Side-chain replacements in a minibinder against 2-dehydropantolactone reductase

The target is 2-dehydropantolactone reductase from Saccharomycetales.

Target sequence: MLKAYPDVLNVSLNNGVAMPTFGLGTWQSQPDEVSRAVEYAIRKGYKMIDTAAIYGNEYEVGEGIKNSGVDRNDIFVTTKLWNSHHAPEDVPKALDESLSKLGLDYVDLYLMHYPCANDKAQFLEGNNIKVDIDYVTTWKAMENLLGTGKVRAIGISNFSQEEIENLLAKCQIVPQVHQMEMHPYLKQDKFLKFHKDHNIIVTAYSPFGNQNSCYELNGEPKILQHPTIVEISEKLAESPAHILIAWGIQRGTIVIPKSVTFERIDENLLGQNLKLCKENFDAVSSLGFSKRYSDFGPAVGYWYYKDLECPGKQPEGYTE

Starting binder sequence: SPPRRVFLKMFLKQLHSNMPDKFKENGLTDEFVKEMKDAFEEDDISISEEELRELLEEIKDEL

Folding the sequences together gives this model.
Amino acid sequence: MLKAYPDVLNVSLNNGVAMPTFGLGTWQSQPDEVSRAVEYAIRKGYKMIDTAAIYGNEYEVGEGIKNSGVDRNDIFVTTKLWNSHHAPEDVPKALDESLSKLGLDYVDLYLMHYPCANDKAQFLEGNNIKVDIDYVTTWKAMENLLGTGKVRAIGISNFSQEEIENLLAKCQIVPQVHQMEMHPYLKQDKFLKFHKDHNIIVTAYSPFGNQNSCYELNGEPKILQHPTIVEISEKLAESPAHILIAWGIQRGTIVIPKSVTFERIDENLLGQNLKLCKENFDAVSSLGFSKRYSDFGPAVGYWYYKDLECPGKQPEGYTE
Amino acid sequence: SPPRRVFLKMFLKQLHSNMPDKFKENGLTDEFVKEMKDAFEEDDISISEEELRELLEEIKDEL
């Protein structure tokens, strides 16, 4: 029987594309740090880099990939369509712009970043104003990208279950991937099972939750400092980050922790080799507190995560 | 850059939603600006106090 670590290195998407179970998230990373971090991570053995048009760092991510000297075919690259380009005619233009900034002929995965659409002209002026372009319409434009040779797989991000059910009833291509916030404080076991039942691979962003002090936790610790996590960490002589990465992979998700420091990049890479015994896995799964950290709904006037655990806040005056 | 400005405004609005009473009671005080800047730094997002104040003035009617 193979050890668990080798068995979780890649998964097969529903179209046969192989995708790594671990990668580097680049959200919030500063441009000059991103290029060096990406280059370093790839040289250390990372096989997957996750970025997005809205991060404003695709050029620097592309420079890091190029400077790594590793064959493009050995690196899985994800980027994302921003809300401003949901109009069908804008979808292929957004992909071309991302490819140009990245300096790539193709990306492995292209995600619709959110189900909500925003005004393109306002976006060009630095604003984020909701418009009524339906995500099913946008998805159909993304389906057409698969025939271009410019993407190998397409997916979604930040959808609720009701939104996915609506999409699945109307789509030609089942999303290969759904990227969402997922960690021990936002396990979403039923939602994860829903994806498995529909052969949609889940990528967990913020696999450590969020260390920012601005988030109200009602007296609960930040996940990396949770007594249960610390106890397992000490018992196994593995960092808290290793515990959380292993937990995410063992429950059947892909994980993309963000880091800008070489020390953290090295540390996180080692977490994919760890396997938690049942007792420790169950302990991580049973922290008992629930928190969704990421909710930009109020900022854009959209009710995200409406039917999920820890649903997003309903914006004032929200109408469908 | 437009993507960066949109991102900063979205993040700023998310942070403000965690502290609405402070903003309503005290306005754009130096203490409030410092708290917001500290929250940005905790997420490794570089922003100058001058840029932060400019963004806050731009979106204050939306907060």
């Amino acid at each position: 029987m193979l050890k668990a670590y080798p068995d979780v290195l890649n998964v097969s998407l529903n179209n046969g594309v192989a995708m790594p179970t671990f990668g580097l998230g680049t959200w919030q990373s500063q441009p000059d740090e991103v290029s060096r971090a990406v280059e370093y991570a790839i040289r250390k053995g990372y096989k997957m880099i996750d970025t997005a048009a809205i991060y404003g760092n695709e050029y620097e991510v592309g420079e890091g990939i190029k400077n790594s000297g590793v064959d493009r075919n050995d690196i899985f690259v994800t980027t994302k369509l921003w809300n401003s380009h949901h109009a069908p005619e804008d979808v292929p233009k957004a992909l071309d712009e991302s490819l140009s900034k990245l300096g790539l002929d193709y990306v492995d995965l292209y995600l619709m970043h959110y189900p909500c659409a925003n005004d393109k002209a306002q976006f060009l002026e630095g604003n984020n104003i909701k418009v009524d372009i339906d995500y099913v319409t946008t998805w159909k434009a993304m389906e057409n990208l698969l025939g271009t040779g410019k993407v190998r797989a397409i997916g979604i991000s930040n959808f609720s279950q009701e939104e996915i059910e609506n999409l699945l009833a109307k789509c030609q291509i089942v999303p290969q991937v759904h990227q969402m916030e997922m960690h021990p404080y936002l396990k979403q076991d039923k939602f994860l099972k829903f994806h498995k039942d529909h052969n949609i691979i889940v990528t967990a962003y913020s696999p450590f939750g969020n260390q920012n002090s601005c988030y109200e936790l009602n007296g609960e610790p930040k996940i990396l400092q949770h007594p249960t996590i610390v106890e397992i960490s000490e018992k196994l002589a593995e960092s808290p980050a290793h515990i959380l990465i292993a937990w995410g992979i063992q429950r059947g998700t892909i994980v993309i922790p963000k880091s800008v420091t070489f020390e953290r990049i090295d540390e996180n890479l080692l977490g994919q080799n760890l396997k938690l015994c049942k007792e420790n896995f169950d302990a991580v799964s049973s922290l008992g507190f629930s928190k969704r950290y990421s909710d930009f709904g109020p900022a854009v006037g959209y009710w995200y995560y409406k039917d999920l655990e820890c649903p997003g806040k309903q914006p004032e005056g929200y109408t469908e | 850059s437009p993507p960066r400005r949109v991102f900063l405004k979205m993040f700023l609005k998310q942070l403000h939603s965690n502290m609405p009473d402070k903003f309503k009671e005290n306005g754009l005080t130096d203490e409030f600006v410092k708290e917001m800047k500290d929250a940005f730094e905790e997420d490794d997002i570089s922003i100058s106090e001058e840029e932060l104040r400019e963004l806050l003035e731009e979106i204050k009617d939306e907060l």

All structures and binding outcomes described here are computed predictions, and none comes from an experiment.

The first variant combines Q14V and S17W in helix 1. Binder Q14 hydrogen-bonds to target Y215 and the D295 backbone and lies against F296, while binder S17 has no persistent contact. Modelled with the target, the variant seems no different as a binder, and the starting design remains the parent sequence. V14 rests against target Y215 and F296, and W17 reaches P298, so added nonpolar contact may offset the lost hydrogen bonds.

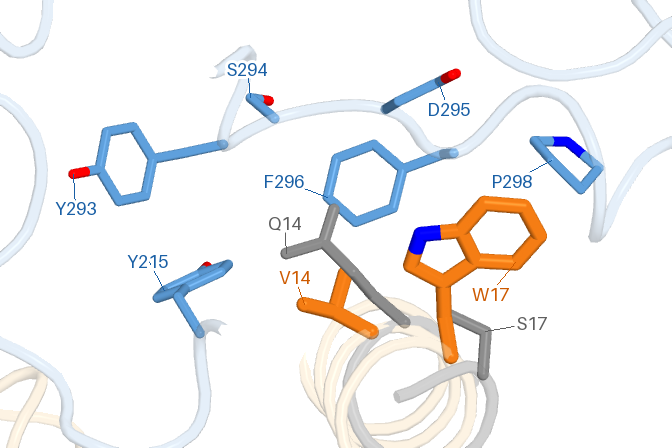
Q14V and S17W near target Y215, D295, F296 and P298, with old side chains in gray, new ones in orange and target residues in blue. Here and below, any dashes link polar atoms that lie close in one sampled model; the discussion ignores those that don't recur across predictions.

P2L and M10N also alter helix 1, where P2 touches target L124 and M10 sits among target W82, N128 and F296. Per the model, the pair probably lowers affinity, and it is not retained. L2 adds contact with target F123, but N10 has only a hydrogen bond to target N128. A short polar amide is plausibly a poor substitute for methionine beside aromatic rings.

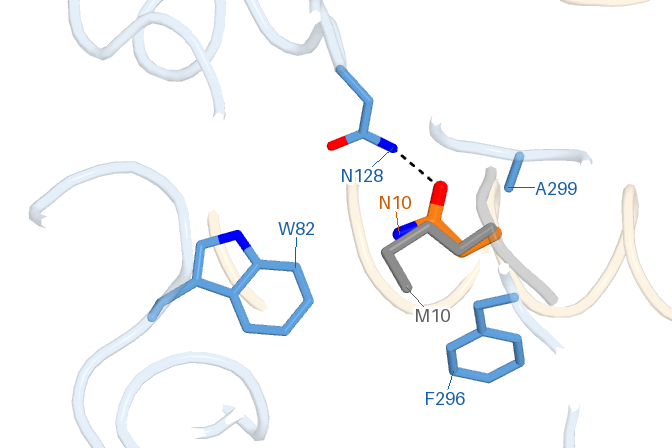
M10N with target W82, N128, F296 and A299.

N18I and A39D replace a helix 1 asparagine that grazes target C214 and Y215 and a helix 3 alanine whose backbone hydrogen-bonds to target N212. The variant is predicted to bind about as well as the parent sequence, which stays in place. I18 settles against C214 and Y215, and D39 keeps the backbone bond, which needs no particular side chain. Binder E42 loses a hydrogen bond to target S213, perhaps cancelling any gain in packing.

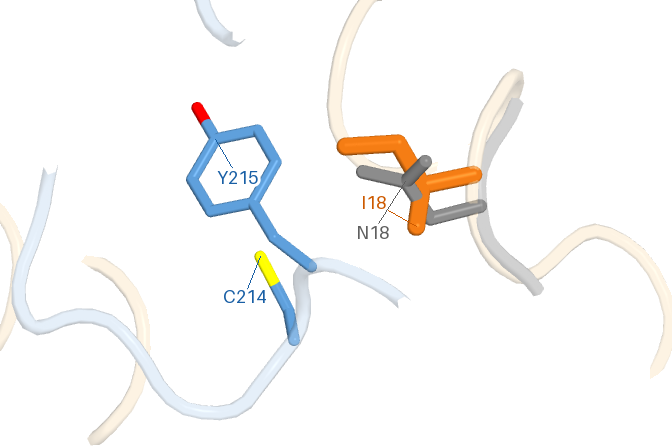
N18I beside target C214 and Y215.

E42Y and D43H remove adjacent acids from helix 3. Both lie against target N212, with E42 hydrogen-bonding to target S213 and D43 to N212. In the modelled complex the variant appears to be a weaker binder, and it is set aside. It cannot be placed reliably, so its contacts are unknown. Bulky rings may be unable to reproduce the bonds that carboxylates make with this polar loop.

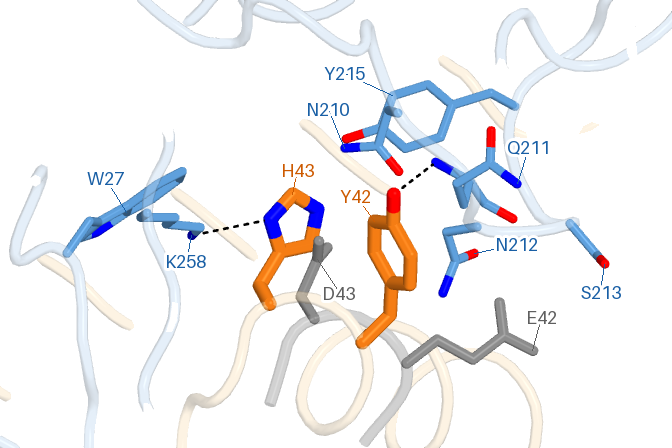
E42Y and D43H with target N210, N212, S213 and K258.

L8K in helix 1 and D38K in helix 3 change residues that have no stable contact with the target. The model suggests that together they boost affinity, and both enter the parent sequence. K8 still makes no lasting contact and K38 only brushes target S213, while binder R4 and F7 gain contacts with target P31 and Q28, respectively. The lysines' own contacts do not explain the gain, which may reflect altered charge or helix positioning.

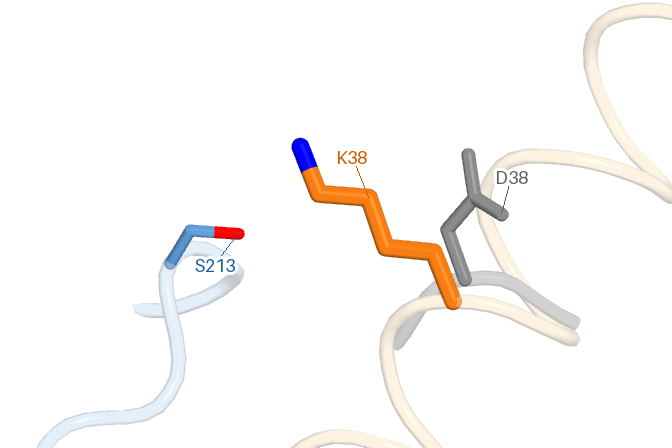
D38K near target S213.

F7W and K13G affect helix 1, where F7 lies against target W27 and Q28 and K13 against target A299. The variant is expected to bind less avidly than the parent sequence and is dropped. W7 retains only Q28, G13 has no steady partner, and binder M10 loses target N128. The larger ring may fit poorly, and glycine both removes a side chain and tends to destabilize helices, so either could be responsible.

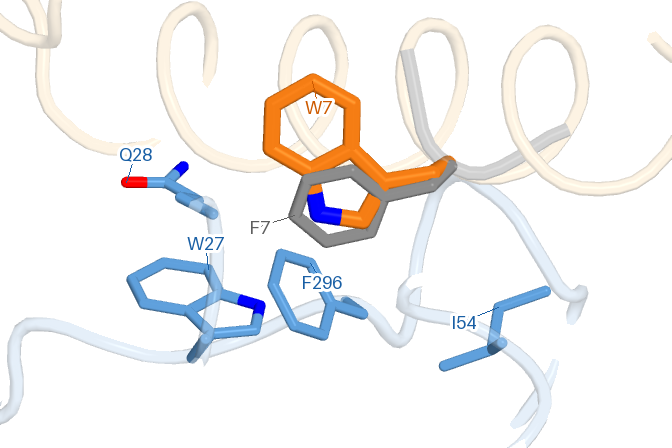
F7W with target W27, Q28, I54 and F296.

P3A and N18H lie at opposite ends of helix 1, where P3 contacts target I54 and F123 and N18 contacts target Y215. As modelled, the variant seems to bind no differently, leaving the parent sequence unchanged. A3 keeps I54 but not F123, and H18 still meets Y215. The proline's contact with F123 therefore appears dispensable.

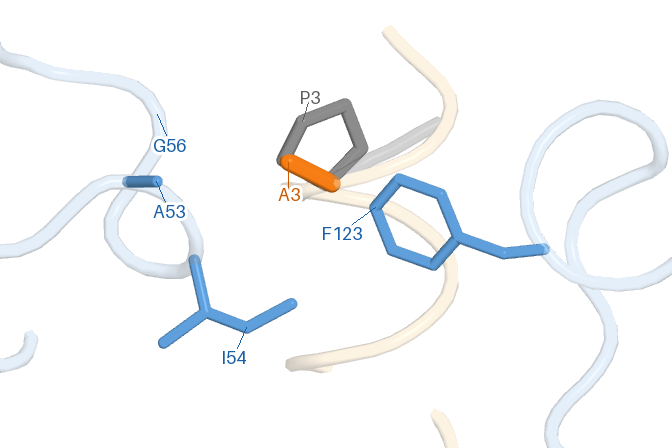
P3A with target A53, I54, G56 and F123.

D44Q and S46L fall in a binder loop, where D44 skims target Q28, Q30, K258 and V260 and S46 rests on Q30. According to the model, they probably leave affinity unaltered, and neither is kept. Q44 makes only glancing contacts, and L46 remains on Q30. These positions may be peripheral enough to accept quite different chemistry.

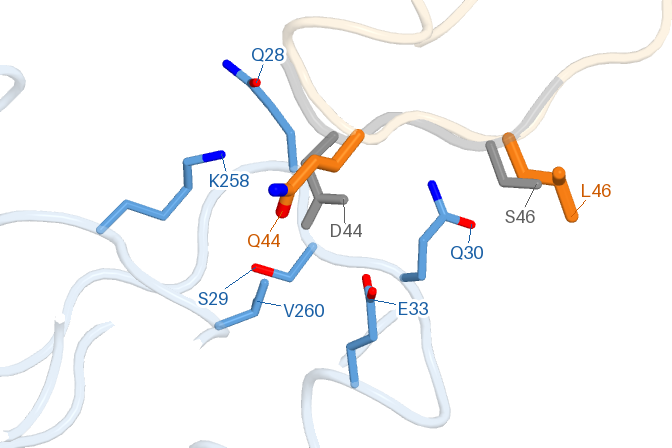
D44Q and S46L with target Q28, S29, Q30, K258 and V260.

R4S and D43L each remove a charge. Binder R4 touches target P31 and G56, hydrogen-bonds to the G56 backbone and forms a salt bridge with target E60. Binder D43 lies against target Q28 and N212, hydrogen-bonding to N212 and, through its own backbone, to K258. The variant is predicted to bind far less avidly than the parent sequence and is discarded. S4 has no sustained contact, and L43 keeps only the backbone bond. Losing polar interactions at both sites probably accounts for the drop, in unknown proportions.

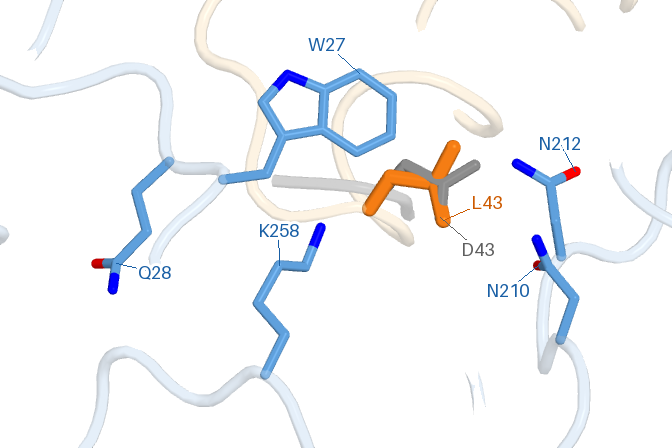
D43L with target Q28, N210, N212 and K258.

Q14H and N18I return to helix 1. Binder Q14 hydrogen-bonds to target Y215 and the D295 backbone and touches D295 and F296, while binder N18 touches Y215. Modelled in complex, the variant is seemingly a stronger binder, and it becomes the parent sequence. H14 preserves the hydrogen bonds and the F296 contact, and I18 covers target C214 and Y215. Binder S17 and M19 gain contacts with target P298 and C214, respectively, and D43 gains a hydrogen bond to target N210. A ring able to hydrogen-bond may work well with a hydrophobic neighbour one turn away. N18I brought no clear gain alongside A39D, however, and neither replacement is tested alone.

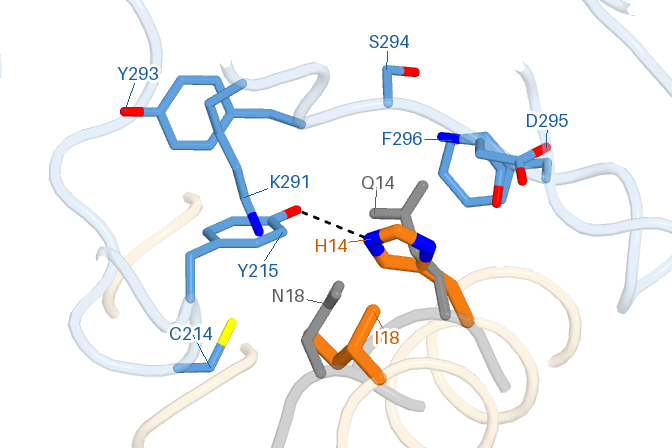
Q14H and N18I with target C214, Y215, D295 and F296.

F7N and M10L change the middle of helix 1, where F7 now contacts target Q28 and I54 and M10 nestles among target W82, N128, F296, A299 and V300. Per the model, they probably lower affinity greatly, and the parent sequence stands. The binder shifts on the target, N7 and L10 make only faint contacts, and binder D43 loses its hydrogen bonds to target N210 and N212. The original hydrophobic pair may thus help seat the whole binder.

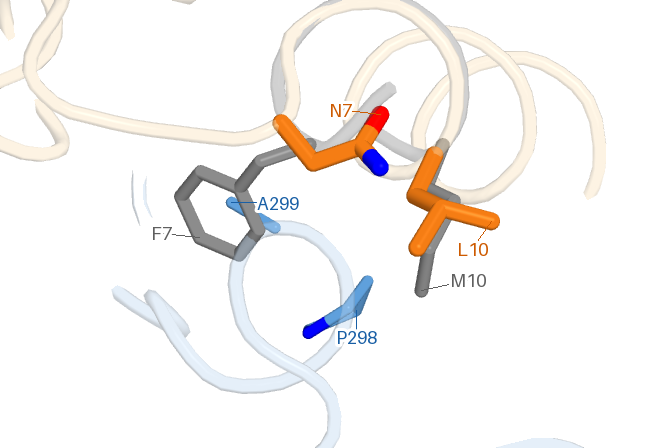
M10L and F7N near target P298 and A299, with the earlier binder superimposed on the variant's pose.

H14Y and D43L replace the histidine that hydrogen-bonds to target Y215 and D295 and the aspartate that bonds to target N210, N212 and K258. The variant is expected to bind much less avidly than the parent sequence and is not adopted. Y14 lies against target Y215, D295 and F296 but exchanges the histidine's hydrogen bonds for a bond to the Y293 backbone. L43 scarcely reaches N212 and K258. This further large loss with D43L points to leucine's inability to bond with the target asparagines, although the tyrosine may contribute.

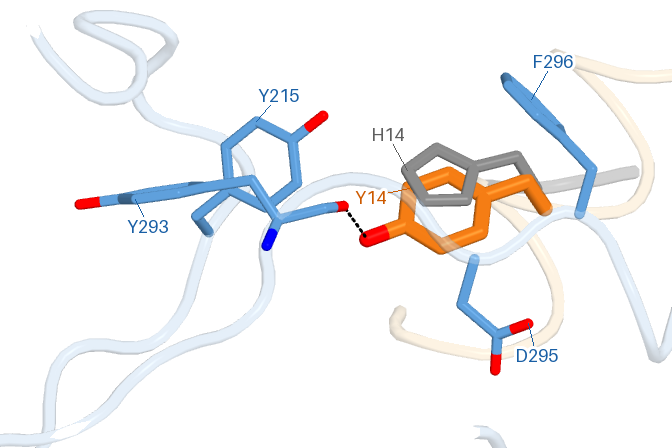
H14Y with target Y215, Y293, D295 and F296.

M10L and E42S alter the methionine lodged beside target W82 and F296 and the glutamate that hydrogen-bonds to the side chain and backbone of target S213. The modelled variant appears to be a far weaker binder and is not carried forward. No dependable pose emerges, so contacts cannot explain the result. Branched leucine may lack methionine's reach and flexibility, and serine may be too short to reach S213.

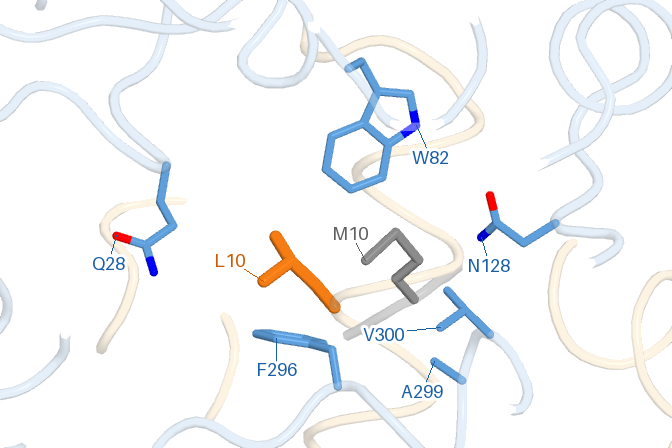
M10L with target W82, N128, F296, A299 and V300, the variant being superimposed on the parent's pose.

V6T and M10W change binder V6, which contacts target I54, F123 and G126, and binder M10, which occupies the site lined by target W82, N128, F296, A299 and V300. The model indicates that they probably reduce affinity sharply, and neither is retained. T6 hydrogen-bonds to the F123 backbone but loses I54, while W10 touches target W82, Y114 and F296. Binder P3 and F7 also lose I54. The bulky indole may displace helix 1, and threonine may suit the nonpolar patch less well than valine.

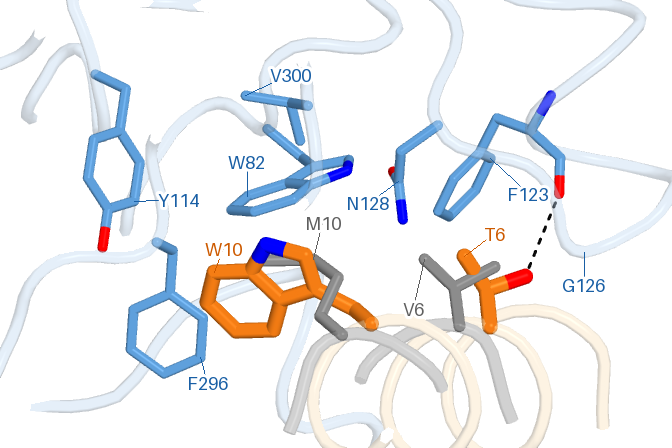
M10W and V6T with target W82, Y114, F123, G126 and F296.

The best design overall carries L8K, Q14H, N18I and D38K. It has a confidently modelled interface and is predicted to bind far better than the starting design.

Final binder sequence: SPPRRVFKKMFLKHLHSIMPDKFKENGLTDEFVKEMKKAFEEDDISISEEELRELLEEIKDEL

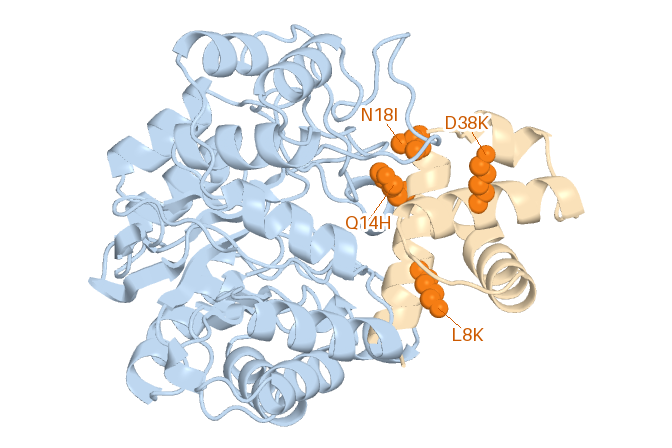
The final complex, with the target in pale blue, the binder in pale orange and side chains that differ from the start as orange spheres.

The predictions favor a binder that pairs a hydrophobic face on helix 1 with acidic hydrogen-bonding residues on helix 3, although individual roles are inferred from paired replacements. On helix 1, they favor flexible M10 against target W82 and F296, V6 and F7 against target I54, and R4 beside target G56. At binder position 14, histidine bonding to target Y215 and D295 does best, in company with nonpolar I18 over target C214 and Y215. On helix 3, they favor E42 and D43 facing target N210, N212 and S213. Lysines at binder positions 8 and 38 are jointly favored despite little direct contact, while positions 3, 17, 39, 44 and 46 tolerate the replacements tried. The changes to avoid, on these predictions, are polar, branched or oversized residues at position 10, replacement of F7, glycine within helix 1, and loss of R4 or either acid at positions 42 and 43.